Mutations in a minibinder against an Actinomycetota GIY-YIG domain-containing protein

The binder covers a surface made mostly of loops and a short helix near the N-terminus of its target, a GIY-YIG domain-containing protein from Actinomycetota. Hydrophobic side chains lie there among acidic residues and arginines.

Target sequence: MSKHPNGGDLPFEIDLSLFSGWVRFSELPSTDVPRGPGVYVVVRPTDTPPQFLDVSPAGHFKGIDRTEPVAALQDRWVPESRVIYIGKANAGKTGRRGLHVRLSEYRRYGAGEPVAHTGGRRVWQLADHADLLVGWRETSDADAAPTESAMIAAFRDHHGRLPFANGRL

The binder has 76 residues and meets this surface with its first and third helices.

Starting sequence: QRKLLRQRLQLIASKRLKRAFEAADPKATDADLEAIFEKEKRRAKRVHRANGVSPDNVVELMRIILEQAKRVRRKR

The two are predicted to dock like this:
């Protein structure tokens, strides 16, 4: 049987009550982050207008500076949403990659370390990126990608565009 | 472990708030939702402190959930 909404065309938005963790990136090394597969979201806990850095602290992987112009970041900002990035972590070939490894790569990339996490890189140009919160939800390995896709689709259906730091193109 | 307890308590608090908003009158105003939020925030703080864990991040999350609830109702 399908889930029934509470009598309306409700939830267009990602159900954040299904997610755990809710720590700053700087807290990840001291947090018991699950090692299995799943999905994660980045939220900005304030509603103040964003300020953007002219130069990203991230993006030194393979010597490439991936700083985006402030005007482009302003154009991508989604004013009514605190959710700014949606991602996934698969278990990988050996079964030893997952949320723990992926979120560590995300943090390290933002710190300028030579690791690969270009997805979601726009968050690092927020002046208040240190205040961002990360929440995660464990899935089976097979469900991680469809769950991420469903969350991105729900966001786009509700807001008419992708989350601030998702995609590019 | 205390880190896992904090994660569990955060999940409970956010789910309680979500369910309270879903159970609210369809005509509930922003002020009505704020009142629900304040009641659930006080409960979450009490539960976290009783267990020796900080409520700070969960309160920030609960505020985001409140804003989502207000936004959904404004579109009606």
């Amino acid at each position: 049987m399908s889930k029934h909404p509470n009598g309306g065309d409700l939830p267009f938005e990602i159900d954040l009550s299904l997610f755990s963790g809710w720590v700053r990136f700087s807290e990840l090394p001291s947090t018991d982050v699950p090692r299995g597969p799943g999905v994660y979201v980045v939220v900005r806990p304030t509603d103040t207008p964003p300020q953007f850095l002219d130069v990203s602290p991230a993006g030194h992987f393979k010597g490439i500076d991936r700083t985006e112009p402030v005007a482009a970041l302003q154009d991508r900002w989604v004013p009514e949403s605190r959710v700014i990035y949606i991602g996934k972590a698969n278990a990988g070939k050996t079964g030893r990659r997952g949320l723990h490894v992926r979120l560590s790569e995300y943090r390290r990339y933002g710190a300028g370390e030579p690791v690969a996490h270009t997805g979601g890189r726009r968050v690092w140009q927020l002046a208040d990126h240190a205040d961002l919160l990360v929440g995660w939800r464990e899935t089976s390995d097979a469900d991680a990608a469809p769950t991420e896709s469903a969350m991105i689709a729900a966001f786009r259906d509700h807001h008419g565009r992708l989350p601030f730091a998702n995609g590019r193109l | 472990q205390r880190k896992l307890l904090r994660q569990r308590l955060q999940l409970i608090a956010s789910k309680r708030l979500k369910r309270a908003f879903e159970a609210a009158d369809p005509k509930a105003t922003d002020a009505d939702l704020e009142a629900i939020f304040e009641k659930e925030k006080r409960r979450a703080k009490r539960v976290h402190r009783a267990n020796g864990v900080s409520p700070d991040n969960v309160v920030e999350l609960m505020r985001i959930i409140l804003e989502q609830a207000k936004r959904v109702r404004r579109k009606r």

All structures and effects on binding come from a prediction model's assessment of the interface, not from measurement. Each round mutates the baseline, the best binder so far.

Round 1 puts aspartate in place of Lys18 and leucine in place of Val72. Lys18, on helix 1, forms a salt bridge with target Asp15 and touches Ser17; Val72, on helix 3, rests against target Leu10. The variant is far inferior by the score, and the model cannot place it reliably. Repulsion from Asp15 is plausible, though neither mutation is isolated.

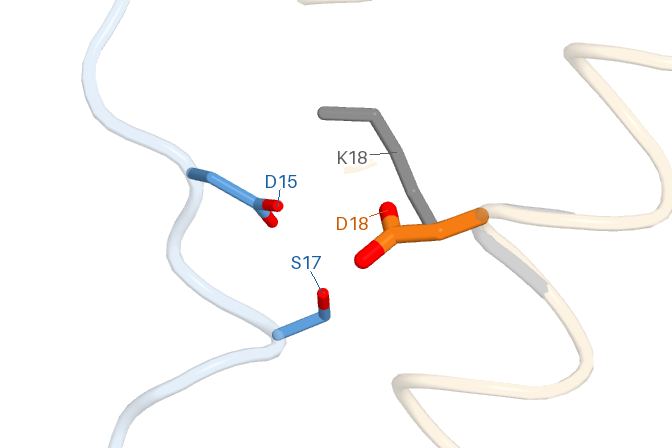
Aspartate in place of Lys18 near target Asp15 and Ser17, with the old side chain gray, the new one orange and target residues blue. Each close-up shows one of several predicted models, with close polar atoms joined by dashes; the text follows the consensus of the predictions, so the two can differ.

Round 2 introduces histidine in place of both Lys18, the partner of target Asp15, and Gln68, which hydrogen-bonds from helix 3 to target Glu13 and the Ile14 backbone. The predicted effect is strongly negative. No dependable binding arrangement emerges, perhaps because polar contacts on both helices are disturbed together.

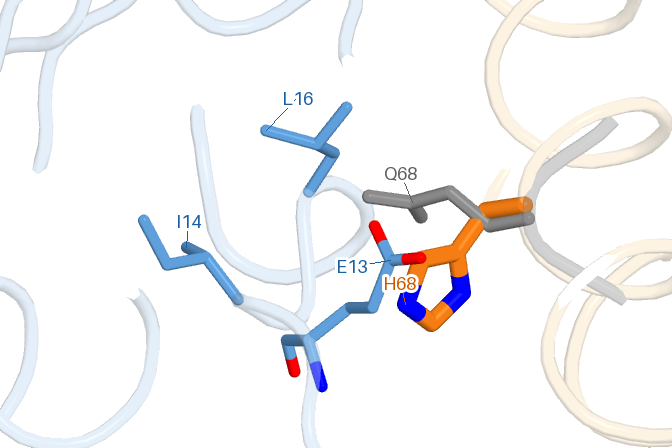
Histidine in place of Gln68, with target Glu13, Ile14 and Leu16.

Round 3 tests glutamate in place of Asn57, a helix 3 residue that lies against target Trp22 and hydrogen-bonds to its backbone and to Arg24. By the model, this variant is much less likely to bind, and its placement is uncertain. Although glutamate could pair with arginine, it is longer than asparagine and lacks the amide hydrogen-bond donor, which may matter beside a backbone.

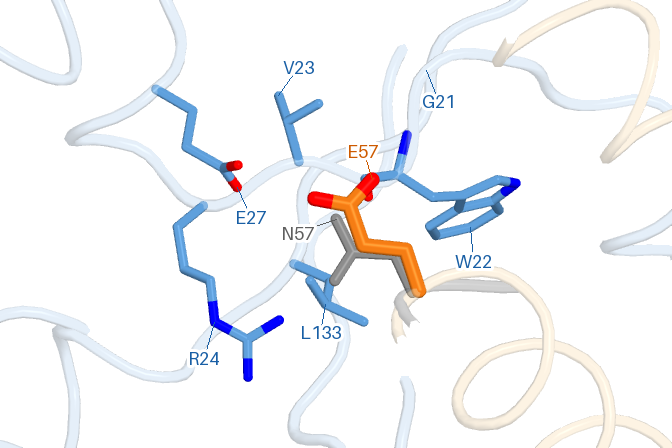
Glutamate in place of Asn57, with target Trp22, Arg24 and Glu27.

Round 4 examines histidine in place of Lys18 alone, again at the salt bridge to target Asp15. The mutation is predicted to destabilize the complex greatly. His18 hydrogen-bonds to target Asp15 and touches Phe12 and Ser17, while binder Val72 also reaches Phe12. Histidine is mostly uncharged, so these contacts apparently cannot replace lysine's ion pair.

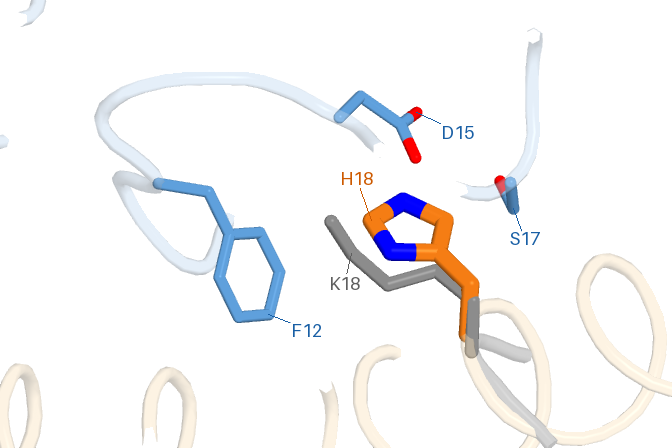
Histidine in place of Lys18, with target Phe12, Asp15 and Ser17.

Round 5 combines valine in place of Ile64 with lysine in place of Gln68. Ile64 sits on helix 3 against target Leu16, Val43 and Arg82; Gln68 bonds to target Glu13 and Ile14. The pair is markedly inferior by the score and yields no trustworthy pose. Looser packing or a lost backbone hydrogen bond could be responsible.

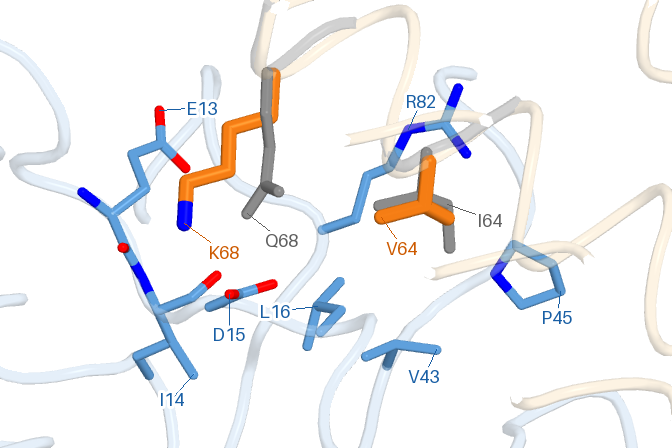
Valine in place of Ile64 and lysine in place of Gln68, with target Glu13, Ile14, Leu16 and Val43.

In round 6, lysine in place of Asn57 alters the contact with target Trp22 and Arg24. The predicted effect is large and negative, with no well-defined bound position. Arg24 may repel lysine, but since both charges fare badly, size and hydrogen-bond geometry seem the likelier explanation.

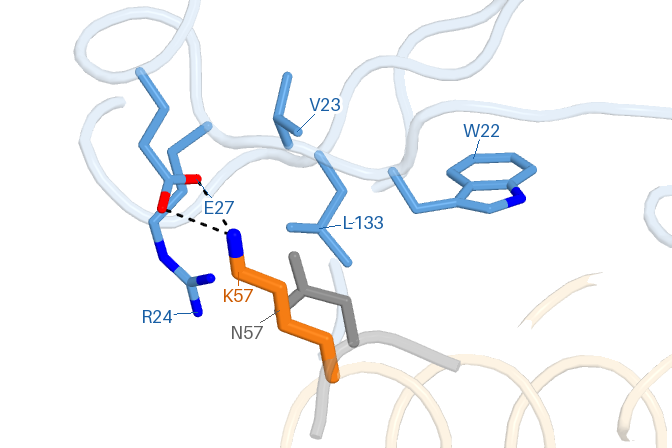
Lysine in place of Asn57, with target Trp22, Arg24 and Glu27.

Round 7 puts phenylalanine in place of Arg73, a helix 3 residue without a consistent target contact. The variant is superior by the score and becomes the baseline. Phe73 settles against target Leu10, as does binder Glu22. Binder Lys18 and Pro26 gain packing with target Asp15 and Pro5, respectively, while binder Gln68 loses its bond to Glu13. The ring probably helps by covering an exposed hydrophobic side chain.

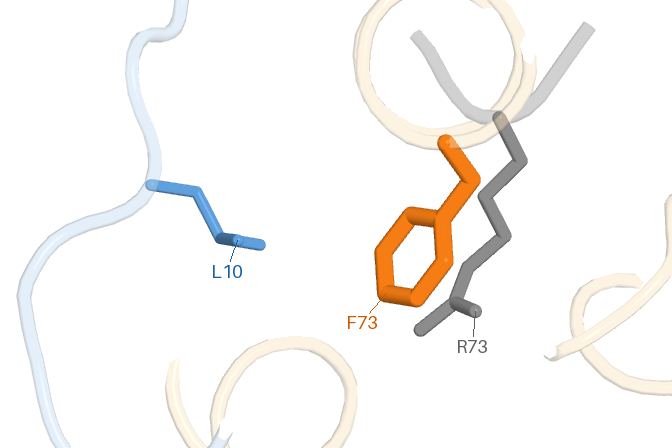
Phenylalanine in place of Arg73, with target Leu10.

Round 8 changes helix 1, with histidine in place of Gln10 and tyrosine in place of Glu22. Gln10 grazes target Gly21 and Trp22; Glu22 lies against target Gly8 and Leu10, near the similarly charged Asp9. Binding is far less likely by the model, which finds no convincing arrangement. Either ring might crowd the target's loops, but their effects cannot be separated.

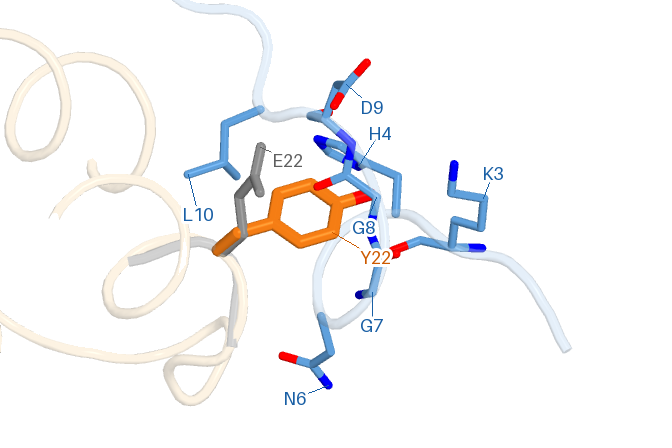
Tyrosine in place of Glu22, with target Gly8, Asp9 and Leu10.

Round 9 tests glutamate in place of Phe21, which only brushes target Leu10 and Phe12 from helix 1. The mutation is predicted to destabilize the complex severely. Glu21 finds no lasting partner, and binder Lys18 loses its salt bridge, although binder Gln68 regains its bond to target Glu13. A charge beside this hydrophobic patch may unsettle neighboring contacts.

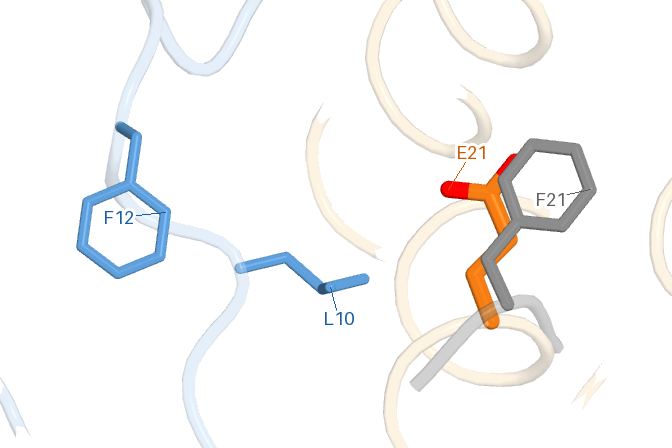
Glutamate in place of Phe21, with target Leu10 and Phe12.

Round 10 uses threonine in place of Lys3, which touches target Ser30 and bonds to its backbone from early in helix 1. The score is essentially unchanged, and the baseline stays. Thr3 contacts target Thr31 and hydrogen-bonds to Asp32, apparently an even exchange.

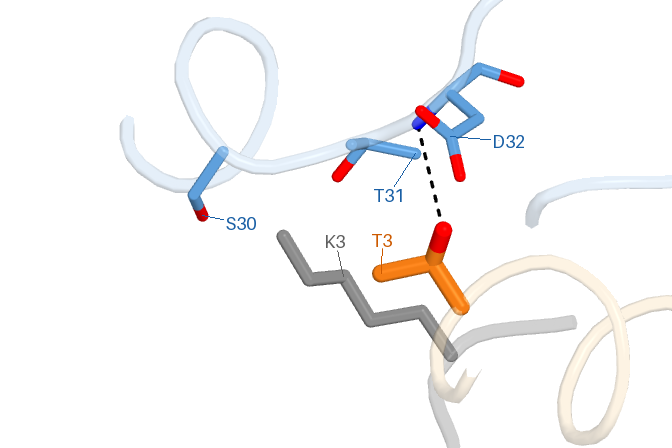
Threonine in place of Lys3, with target Ser30, Thr31 and Asp32.

Round 11 introduces tyrosine in place of Asn57, which in this baseline bonds to target Trp22 and Arg24 and touches Leu133. The predicted effect is negative. Tyr57 keeps the Arg24 bond and the Leu133 contact but loses the bond to the Trp22 backbone. Together with the glutamate and lysine variants, this suggests that a compact amide fits best here.

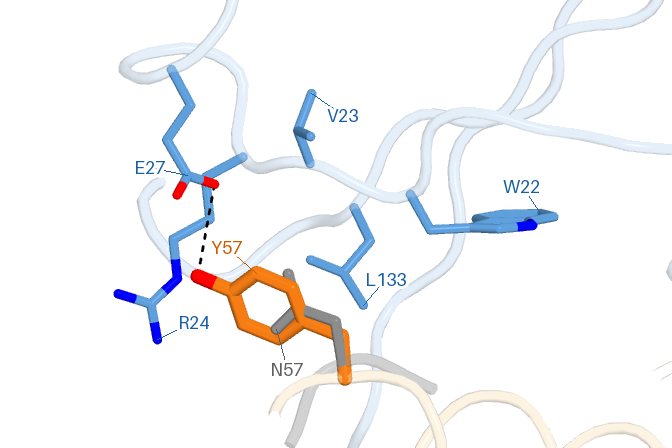
Tyrosine in place of Asn57, with target Trp22, Arg24 and Leu133.

In round 12, aspartate in place of Lys3 alters the contact with target Ser30. This variant is much more likely to bind, by the model, and is carried forward. Asp3 touches target Thr31 and bonds to the Asp32 backbone, while binder Arg6 and Gln7 gain bonds to the backbones of target Gly21 and Asp32, respectively. Helix 1 may therefore seat better, despite the like charges of Asp3 and Asp32. The neutral threonine result suggests that removing lysine is not enough.

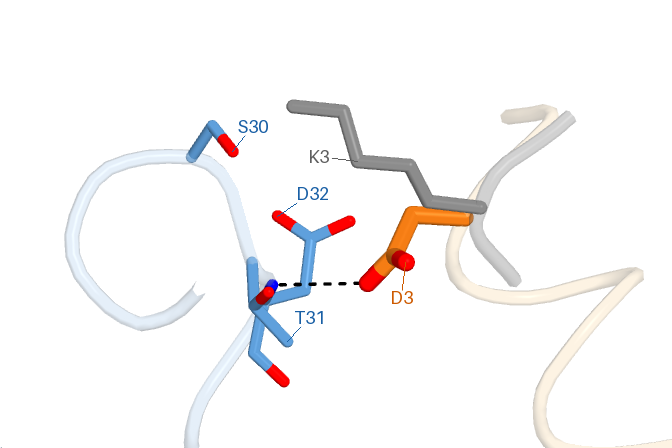
Aspartate in place of Lys3, with target Ser30, Thr31 and Asp32.

Round 13 puts arginine in place of Ile12, a helix 1 residue with no persistent target contact. The predicted effect is negligible, and the mutation is not kept. Arg12 also lacks a partner, consistent with a position outside the interface.

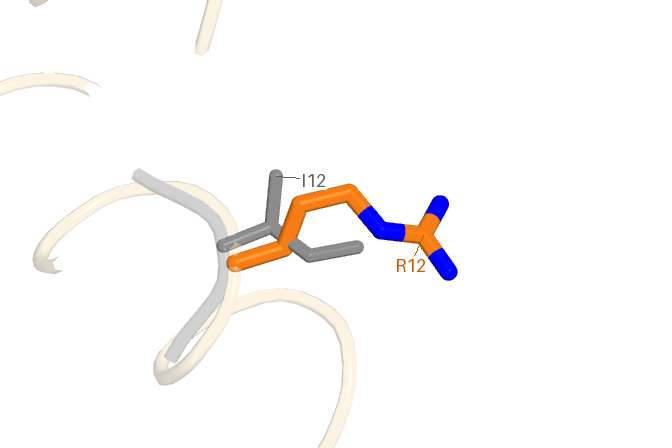
Arginine in place of Ile12, with no target residue near enough to draw.

Round 14 tests tyrosine in place of Arg76, the binder's last residue, which lightly touches target Leu10. By the score, the variant is level with the baseline, which stands. Tyr76 leans on target Pro11, but a contact from a presumably mobile chain end may add little.

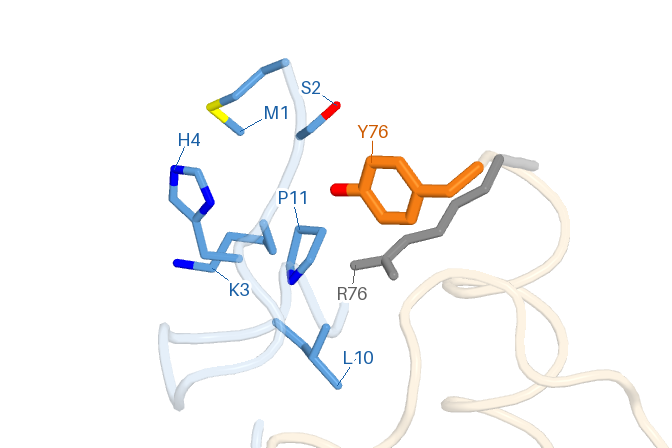
Tyrosine in place of Arg76, with target Leu10, Pro11 and the target's N-terminal residues.

Round 15 pairs serine in place of Gln1 with valine in place of Leu61. Gln1 touches and hydrogen-bonds to target Asp32; Leu61, on helix 3, contacts target Leu16 and Trp22. The pair is predicted to stabilize the complex and joins the baseline. Both new residues keep those partners. Binder Gln7 gains a bond to target Trp136 and binder Gln10 one to the Gly21 backbone, while binder Val72 leaves target Leu10. Smaller side chains may allow a closer approach, though neither mutation can be credited alone.

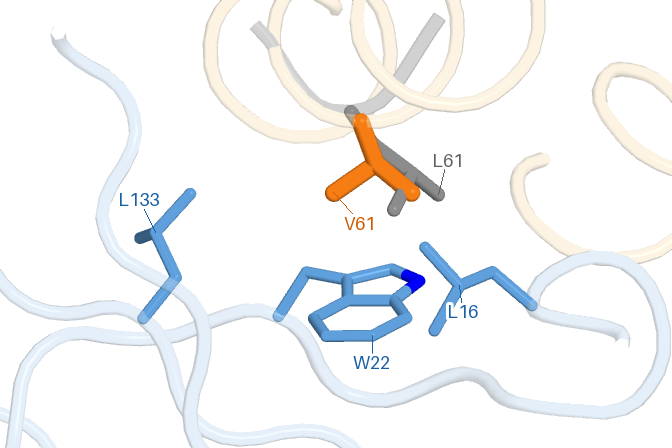
Valine in place of Leu61, with target Leu16, Trp22 and Leu133.

Round 16 combines leucine in place of Ile64, which contacts target Leu16, Val43 and Arg82, with aspartate in place of Glu67, which forms a salt bridge from helix 3 to that arginine. By the model, binding is about as likely as before, and neither mutation is retained. Both replacements preserve their partners, and packing gained elsewhere seems to offset packing lost.

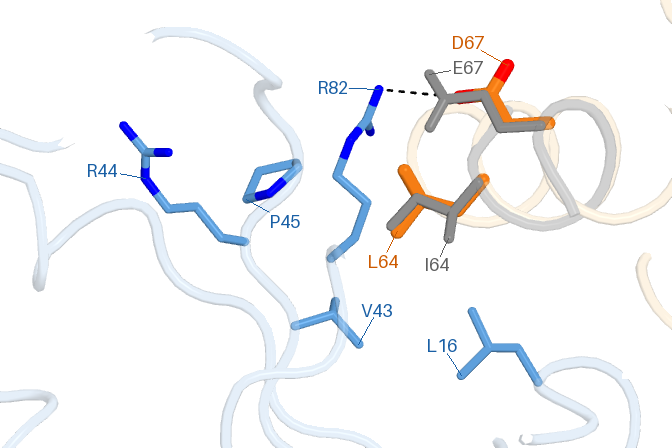
Leucine in place of Ile64 and aspartate in place of Glu67, with target Leu16, Val43 and Arg82.

The best design is the round 15 variant, carrying Ser1, Asp3, Val61 and Phe73. It is far superior to the start by the score, and its interface is predicted with confidence.

Final sequence: SRDLLRQRLQLIASKRLKRAFEAADPKATDADLEAIFEKEKRRAKRVHRANGVSPDNVVEVMRIILEQAKRVFRKR

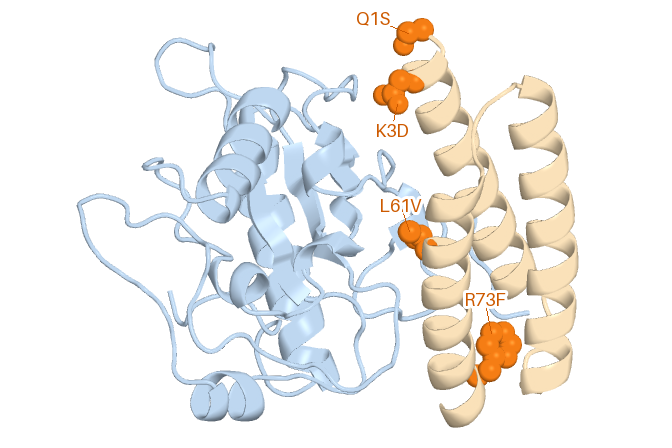
The whole final complex, with the target pale blue, the binder pale orange and side chains that differ from the start as orange spheres.

Against this target, the predictions favor hydrophobic packing bordered by well-placed polar groups. Aliphatic residues at binder positions 61, 64 and 65 cover target Leu16, with isoleucine or leucine acceptable at 64, and phenylalanine at 73 covers target Leu10. Binder Lys18 supplies a positive charge for target Asp15, while acidic residues at 60 and 67 pair with target Arg24 and Arg82. Binder Asp3 and Asn57 provide short side chains that bond to the target's backbone. Binder Gln68 also bonds to backbone, although its importance is tested only in paired mutations.

The predictions disfavor losing the positive charge at binder position 18, putting long or bulky residues at 57, and introducing an acid at 21 beside target Leu10 and Phe12. The mutations tried at binder positions 12 and 76 make little predicted difference.